Target (PhnH, a phosphonate metabolism protein from Thermus): MNLHVPAEERRTQRTFRALLEAMAYPSRVFPLKASSPKEALLRVAETLVDGRVALHAPAHLASALAHRGVRVVPPEEADYVFLEDAAGLENLLPRVRLGHPLAPEEGATLVVAAPLGRGPLLRARGPGIPGEASFRLQVPLGVWPLRESLLSFPLGFDLILVDGRGVLALPRTVEVRPWDT

Starting binder (a 93-residue helical minibinder): MDDDDEKWDELREKFIDFFADNYYLLASRNGGLHSLPFYIEALLAAGPDDPEFKEIFKKALERFKKEMEKIGKEFGNEEYEELREILEELMKL

Computed backbone of the complex, before any changes:
Amino acid sequence: MNLHVPAEERRTQRTFRALLEAMAYPSRVFPLKASSPKEALLRVAETLVDGRVALHAPAHLASALAHRGVRVVPPEEADYVFLEDAAGLENLLPRVRLGHPLAPEEGATLVVAAPLGRGPLLRARGPGIPGEASFRLQVPLGVWPLRESLLSFPLGFDLILVDGRGVLALPRTVEVRPWDT
Amino acid sequence: MDDDDEKWDELREKFIDFFADNYYLLASRNGGLHSLPFYIEALLAAGPDDPEFKEIFKKALERFKKEMEKIGKEFGNEEYEELREILEELMKL
Repeated sequence: MNLHVPAEERRTQRTFRALLEAMAYPSRVFPLKASSPKEALLRVAETLVDGRVALHAPAHLASALAHRGVRVVPPEEADYVFLEDAAGLENLLPRVRLGHPLAPEEGATLVVAAPLGRGPLLRARGPGIPGEASFRLQVPLGVWPLRESLLSFPLGFDLILVDGRGVLALPRTVEVRPWDT
Repeated sequence: MDDDDEKWDELREKFIDFFADNYYLLASRNGGLHSLPFYIEALLAAGPDDPEFKEIFKKALERFKKEMEKIGKEFGNEEYEELREILEELMKL
């Protein structure tokens, strides 16, 4: 069915597959064709964001997507929240949508640029992880206990972390802790 | 691993493949269900033996199936039938 898909659509299809695989196999890094964190955010945004979704993002990313008729909103109203680095996460997480018991999928998806494979060591358990996984993310350690305090399955939000190498996802179904806790 | 675990793995890969190959058709027509594929994939990773997810999973699939039925008249019947078969098999588990 995709034999006549334009090159841009093939790029976004590959990006979408990487995002789905990252969600299916949390803690693992899947390749994303980007040369910088800003480009990685754009690759994800061009794949996920259209005029039907509410977006919270840095102004330059929103401007790059303006031709799609995007709705730019505060975090409390956003379907997708884009951050250029993880430093803002602790202030932002209490503000994002957690979804509804009747529609838990309306919880926010956050896409955050952060170095993968560097920074504090973390451990994770949950669906898609055999036993326990360990990995490094350059994300302030206070984010993880805050995230755990906000999540109450099926309510919550999903995290997608990107850098110039790839994407790693931490869905709401996955418990994440700093290594020594 | 029993037959149900292998069946879940197969259906999960078919779900990923289907969405990756057809996401523009589904997403552009699916309005407010922009996060539902990720949510369903996270639930699929939990598998059929996790009773905490089972009822939530079936309700999410029913909502998704309803939205896909609205879209099915705009697709060719072939794409909709493939998706419907995947969803129906998931609903049986």

The binder's first helix lies along target residues T12 to Y25. Its second helix covers the target's nonpolar F16, L19, L20, M23 and L48, and reaches P104, P127 and R172. Its third meets the target's F153, P154 and E105. All structures and effects on binding here are computed estimates, untested by experiment.

## Variant 1: R63I

The binder bearing R63I is predicted to engage the target less tightly than the starting design does. In binder helix 3, R63 forms a salt bridge with target E105 and a hydrogen bond to the backbone of target L102. Isoleucine can do neither, a plausible cause, though the variant's placement is too uncertain to read contacts from.

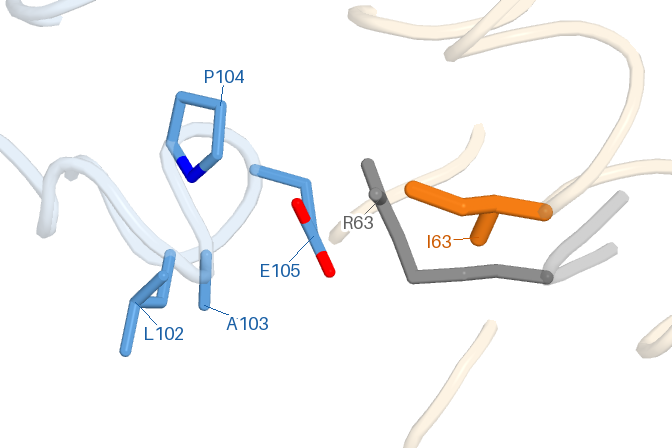
R63I near target L102, A103, P104 and E105, with the old side chain gray, the new one orange and target residues blue. These views use one predicted model apiece and draw its polar contacts as dashes; the text follows the consensus of the predictions, so the two can differ.

## Variant 2: E13I + N22L

With E13I + N22L, predicted binding holds about steady. In binder helix 1, I13 only grazes target Y25, to which the glutamate was hydrogen-bonded, while L22 finds target M1. The binder also shifts, so losses and gains may cancel. Neither mutation is kept.

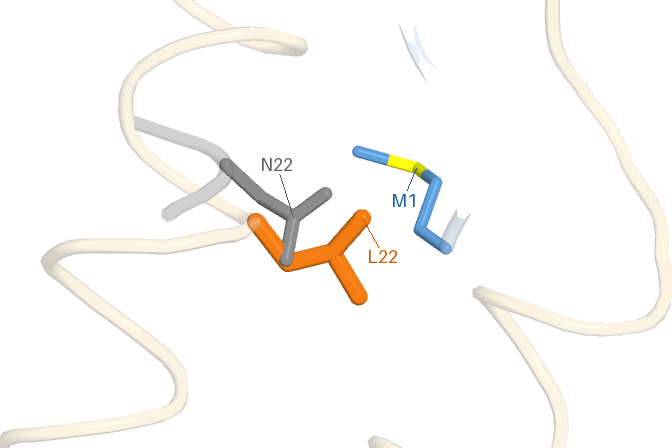
N22L beside target M1.

## Variant 3: D17N + F19Y

The computed effect of D17N + F19Y on binding is roughly neutral. The binder's salt bridge from position 17 to target R17 becomes a hydrogen bond, and its Y19, also in helix 1, rests more fully against target F16. Added packing may offset the lost charge pair. The pair is dropped.

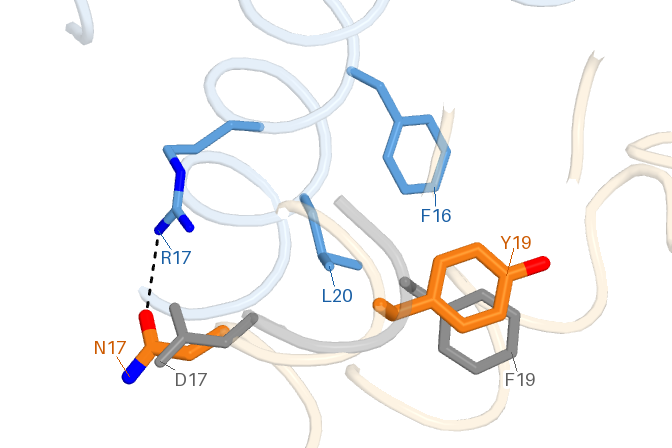
F19Y and D17N with target F16, R17 and L20.

## Variant 4: Y23K

Once Y23K is introduced, the modeled interaction persists essentially unaltered. Binder Y23, in helix 1, lies against target T12, Q13, F16 and T47, and lysine reaches all but Q13. Its long carbon chain apparently stands in for the ring. The tyrosine stays.

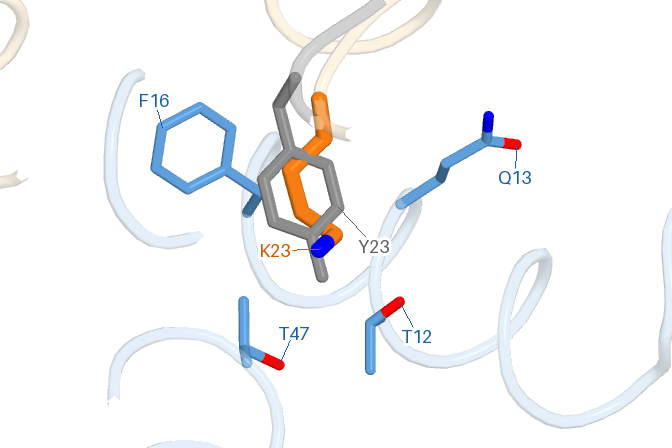
Y23K among target T12, Q13, F16 and T47.

## Variant 5: Y39P

According to the model, Y39P decreases binding. Binder Y39, in helix 2, sits against target P104, E105 and R172. Proline removes the ring and a backbone hydrogen-bond donor, and either could matter, but the variant yields no reliable arrangement to inspect.

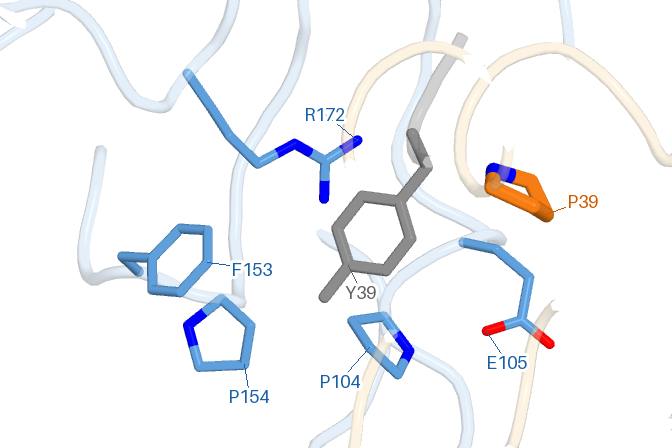
Y39P near target P104, E105, F153, P154 and R172.

## Variant 6: F15M + Y39F

For F15M + Y39F, predicted affinity rises. Binder F39 keeps the tyrosine's contacts with target P104, E105 and R172, so the hydroxyl looks dispensable. Binder position 15, in helix 1, has no consistent target contact either way. Elsewhere, binder I16, F19 and A42 gain contacts with target E21, L20 and P171, respectively. The credit cannot be divided, and both mutations enter the best design so far.

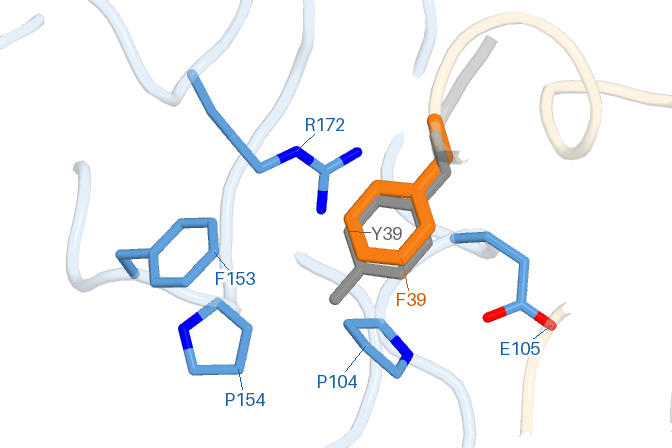
Y39F with target P104, E105, F153, P154 and R172.

## Variant 7: Y23P

The binder bearing Y23P is expected to engage the target far less tightly than the best design so far does. Binder P23 still meets target Q13 and F16 but loses T12 and T47, and backbone hydrogen bonds from binder A20 to target Q13 and from binder A45 to target G128 disappear. Since lysine is tolerated here, proline probably does its harm by distorting helix 1.

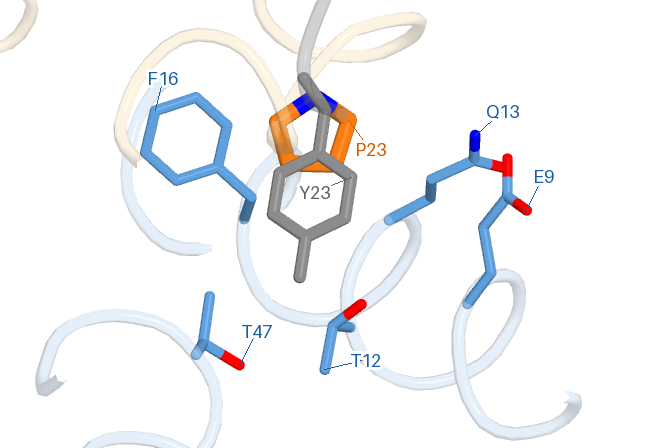
Y23P with target E9, T12, Q13, F16 and T47.

## Variant 8: G31I + F39M

G31I + F39M worsens predicted binding. Binder M39 retains target P104 and E105 but loses R172, and the binder's contacts with target P171 and G128 slip. In the binder's loop, I31 loses the glycine's faint contact with target R52. A flat ring may suit position 39 better, but replacing a flexible glycine could also be responsible.

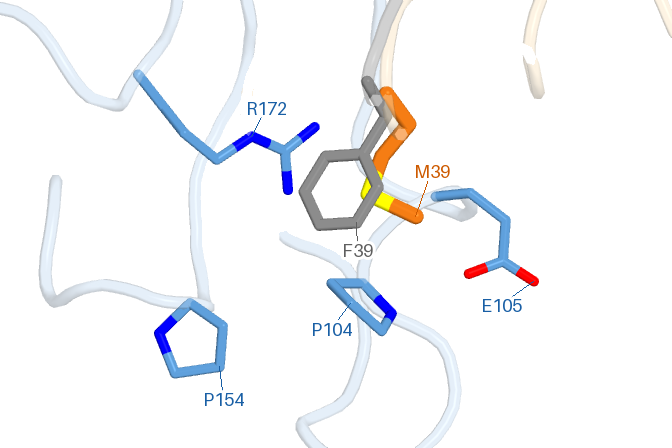
F39M with target P104, E105, P154 and R172.

## Variant 9: F38L

The computed effect of F38L is favorable. In binder helix 2, leucine keeps the nonpolar contacts with target F16, L19, L20 and M23, giving up only L48. Binder H34 gains a hydrogen bond to the backbone of target T47, and the backbone of binder S35 gains one to target Y80. The smaller side chain may let its neighbors settle closer. F38L is carried forward.

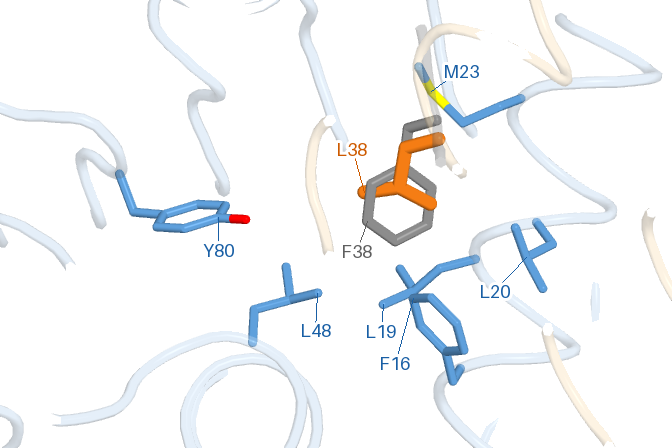
F38L among target F16, L19, L20, M23, L48 and Y80.

## Variant 10: E41V

Once E41V is introduced, the modeled interaction strengthens. Binder E41, in helix 2, holds a charged side chain against nonpolar target L20. Valine keeps that contact and adds target A24, likely a better chemical match, although the bond from binder S35 to target Y80 is lost. E41V joins the best design so far.

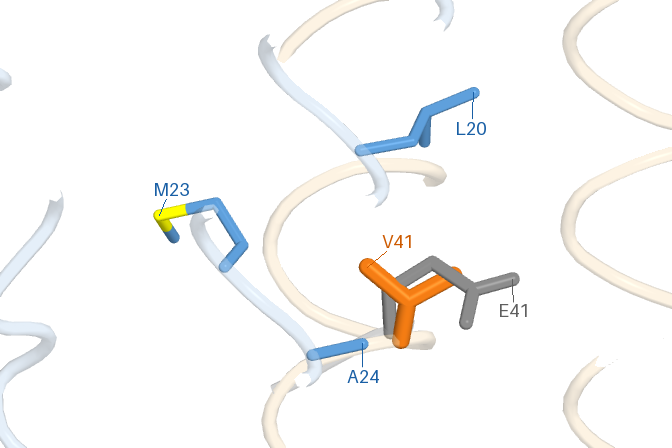
E41V beside target L20, M23 and A24.

## Variant 11: A45N

According to the model, A45N decreases binding. Binder A45, in helix 2, nestles against target A24 and P127 and forms a backbone-to-backbone hydrogen bond with target G128. Asparagine gains a hydrogen bond to the backbone of target A24 but loses the one to G128. The extra bulk probably hinders the close approach of the two backbones.

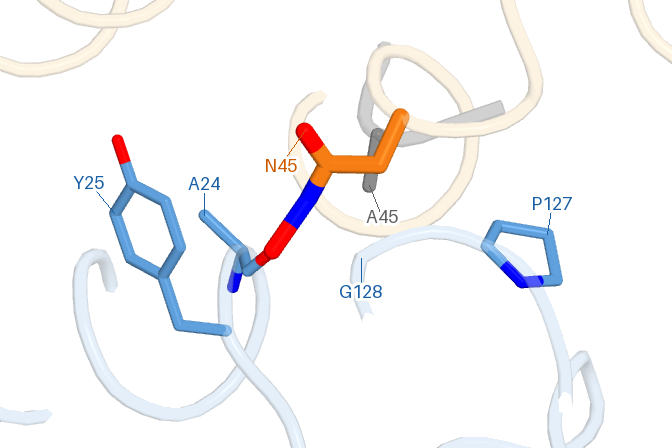
A45N with target A24, Y25, P127 and G128.

## Variant 12: P37V

For P37V, predicted affinity stays about level. Proline and valine, early in binder helix 2, both touch target F16, so this contact seems to accept either small nonpolar residue. The proline is retained.

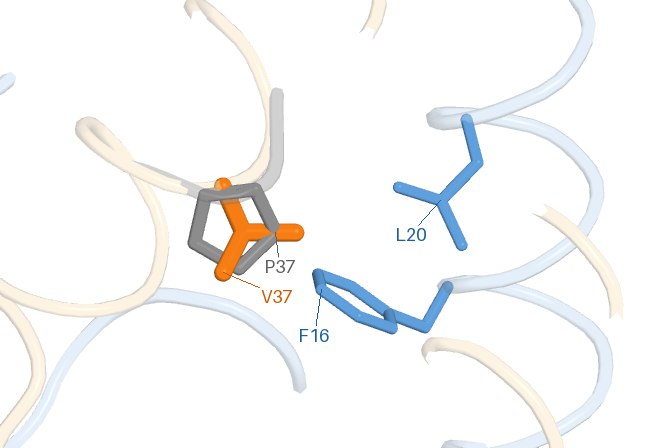
P37V near target F16 and L20.

## Variant 13: S28R + S35K

The binder bearing S28R + S35K is predicted to engage the target more tightly than the best design so far does. Both binder serines only brush the target. In helix 1, R28 now forms a salt bridge with target D50 and hydrogen bonds to the backbones of target E46, T47 and V49, despite the like charge of target R68 nearby. In helix 2, K35 lies along target D79 and Y80 and hydrogen-bonds to the backbones of target D79 and G107.

Meanwhile, binder Y24 takes over from Y23 at target T12 and Q13. Long, positive side chains seem to reach acceptors that serine cannot, though neither mutation is tested alone. Both are kept.

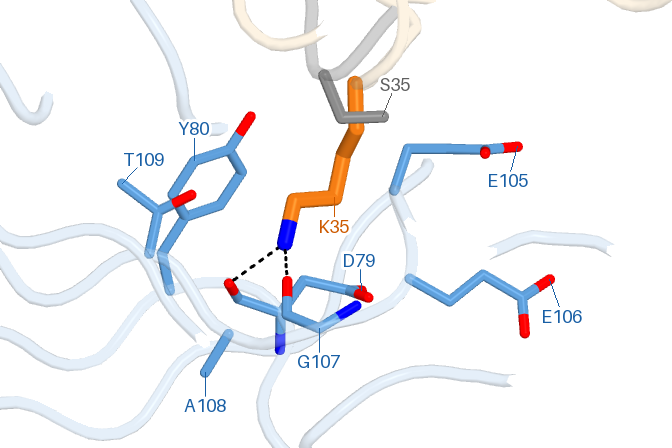
S35K with target D79, Y80, E105, E106, G107, A108 and T109.

## Variant 14: N30G + A45N

With N30G + A45N, predicted binding worsens. Binder N45 again trades the backbone bond with target G128 for a bond to target A24, while G30, in the binder's loop, merely skims target R52. Binder Y24 also loses its hydrogen bond to target T12. A45N is unfavorable on its own, so it may account for the decline.

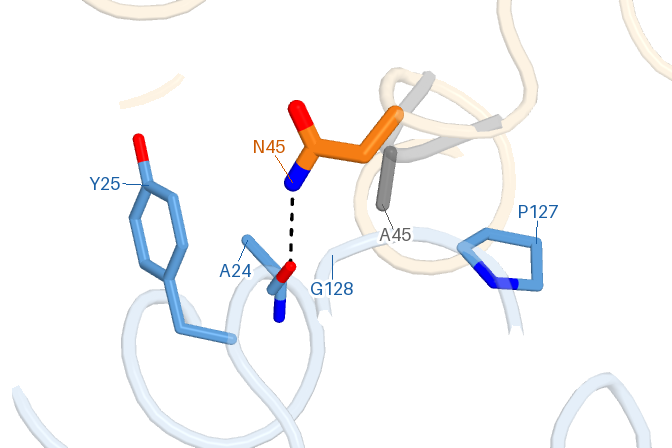
A45N near target A24, Y25, P127 and G128.

## Variant 15: A45N + I86L

The computed effect of A45N + I86L is unfavorable. Binder position 86, in helix 4, makes no lasting target contact with either side chain. Binder N45 once more lacks the backbone bond to target G128, and helix 1 loses some contacts. The recurring pattern points to the asparagine.

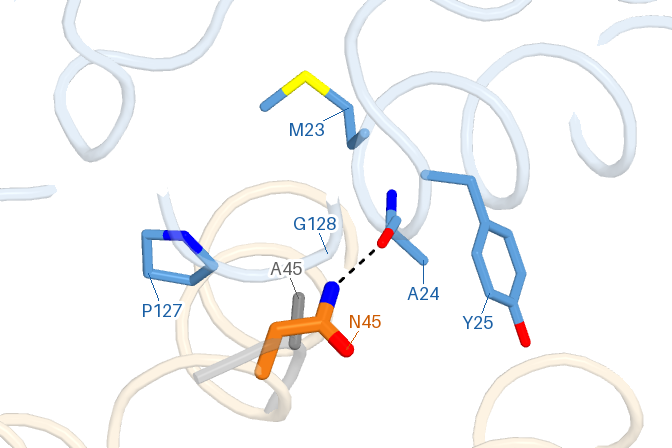
A45N with target M23, A24, Y25, P127 and G128.

## Variant 16: R29I

Once R29I is introduced, the modeled interaction weakens. Binder R29, at the end of helix 1, forms a salt bridge with target E9. Isoleucine loses it, though its backbone hydrogen-bonds to target R52, and binder Y23 replaces Y24 at target T12 and Q13. The charge pair may help hold this helix in position.

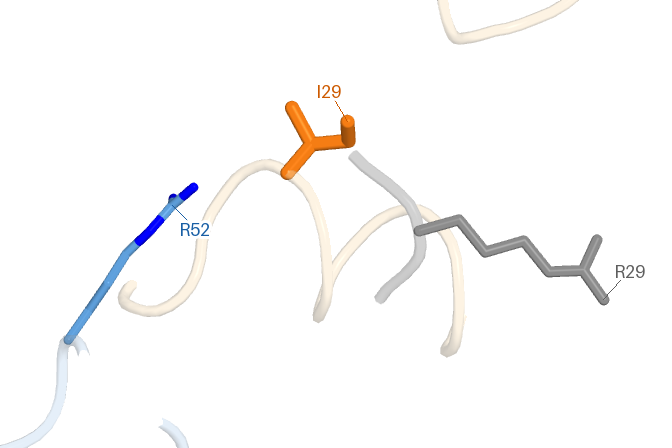
R29I near target R52, with the old binder superimposed on the new pose.

## Variant 17: P37K + F53L

According to the model, P37K + F53L greatly decreases binding. Binder F53, in helix 3, spans target P127, F153 and T173, whereas leucine reaches only F153. Binder K37 brings a charged side chain against target F16, and the whole binder shifts. The lost ring, the new charge or both could be the cause.

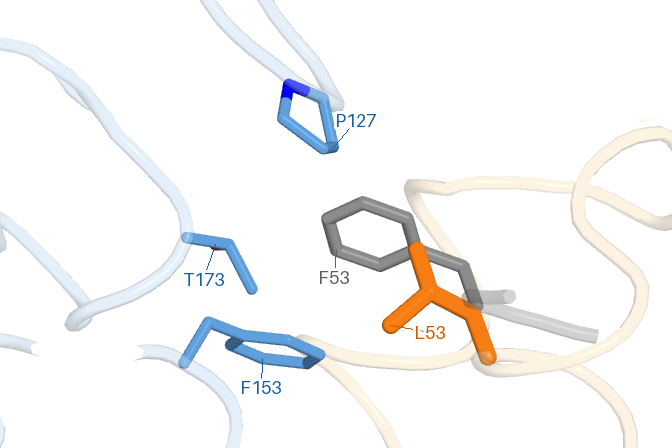
F53L with target P127, F153 and T173.

## Variant 18: A42D

For A42D, predicted affinity is about unchanged. In binder helix 2, aspartate keeps the alanine's contact with target P171 and adds a hydrogen bond to target T173, but sits near the negative target D158. Repulsion may cancel the gain, and the alanine stays.

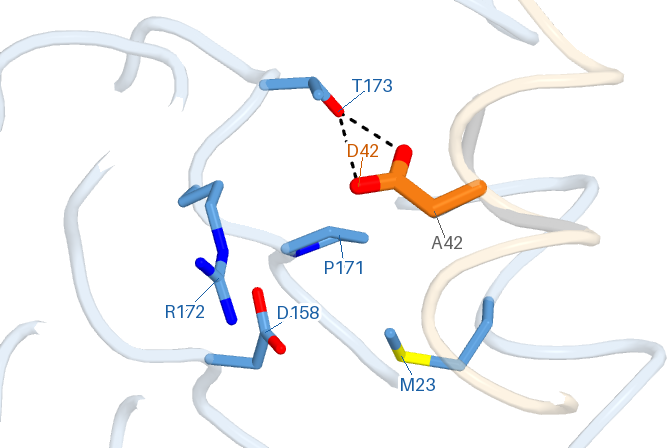
A42D with target M23, D158, P171, R172 and T173.

## The resulting design

The best design overall is variant 13, which carries F15M + S28R + S35K + F38L + Y39F + E41V. It is predicted to bind far better than the starting design, and its interface is modeled with confidence.

Final binder: MDDDDEKWDELREKMIDFFADNYYLLARRNGGLHKLPLFIVALLAAGPDDPEFKEIFKKALERFKKEMEKIGKEFGNEEYEELREILEELMKL

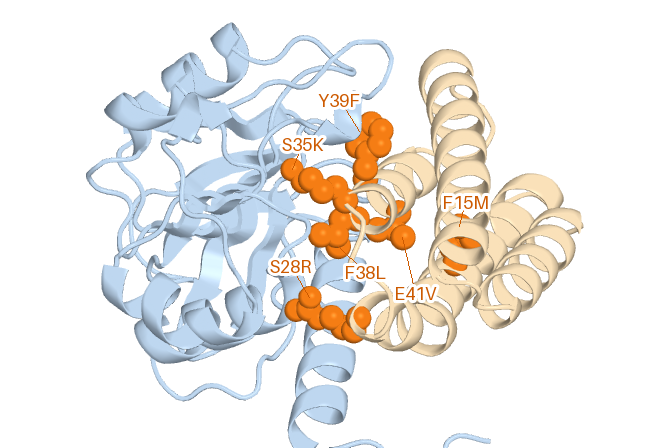
The final complex, with the target pale blue, the binder pale orange and side chains that differ from the start as orange spheres.

## What this target wants

The predictions favor a nonpolar core on binder helix 2: leucine at 38 against target F16, L19, L20 and M23, valine at 41 against target L20, and alanine at 45, where the backbone meets target G128. Aromatic rings appear to suit binder position 39, by target P104 and R172, and position 53, by target P127 and F153, although part of that evidence comes from paired mutations.

Around this core, the models favor long, positive binder side chains: R29 for target E9, R63 for target E105, and, tested together, R28 for target D50 and K35 for the backbones of target D79 and G107. On helix 1, binder Y24 covers target T12, Q13 and F16, and D17 pairs with target R17.

The predictions argue against proline at binder positions 23 and 39, asparagine at 45, isoleucine at 29 or 63, and the combinations G31I + F39M and P37K + F53L. A new hydrogen bond is not enough by itself: at binder positions 42 and 45, it brings no predicted gain when it comes with a nearby like charge or a lost backbone bond.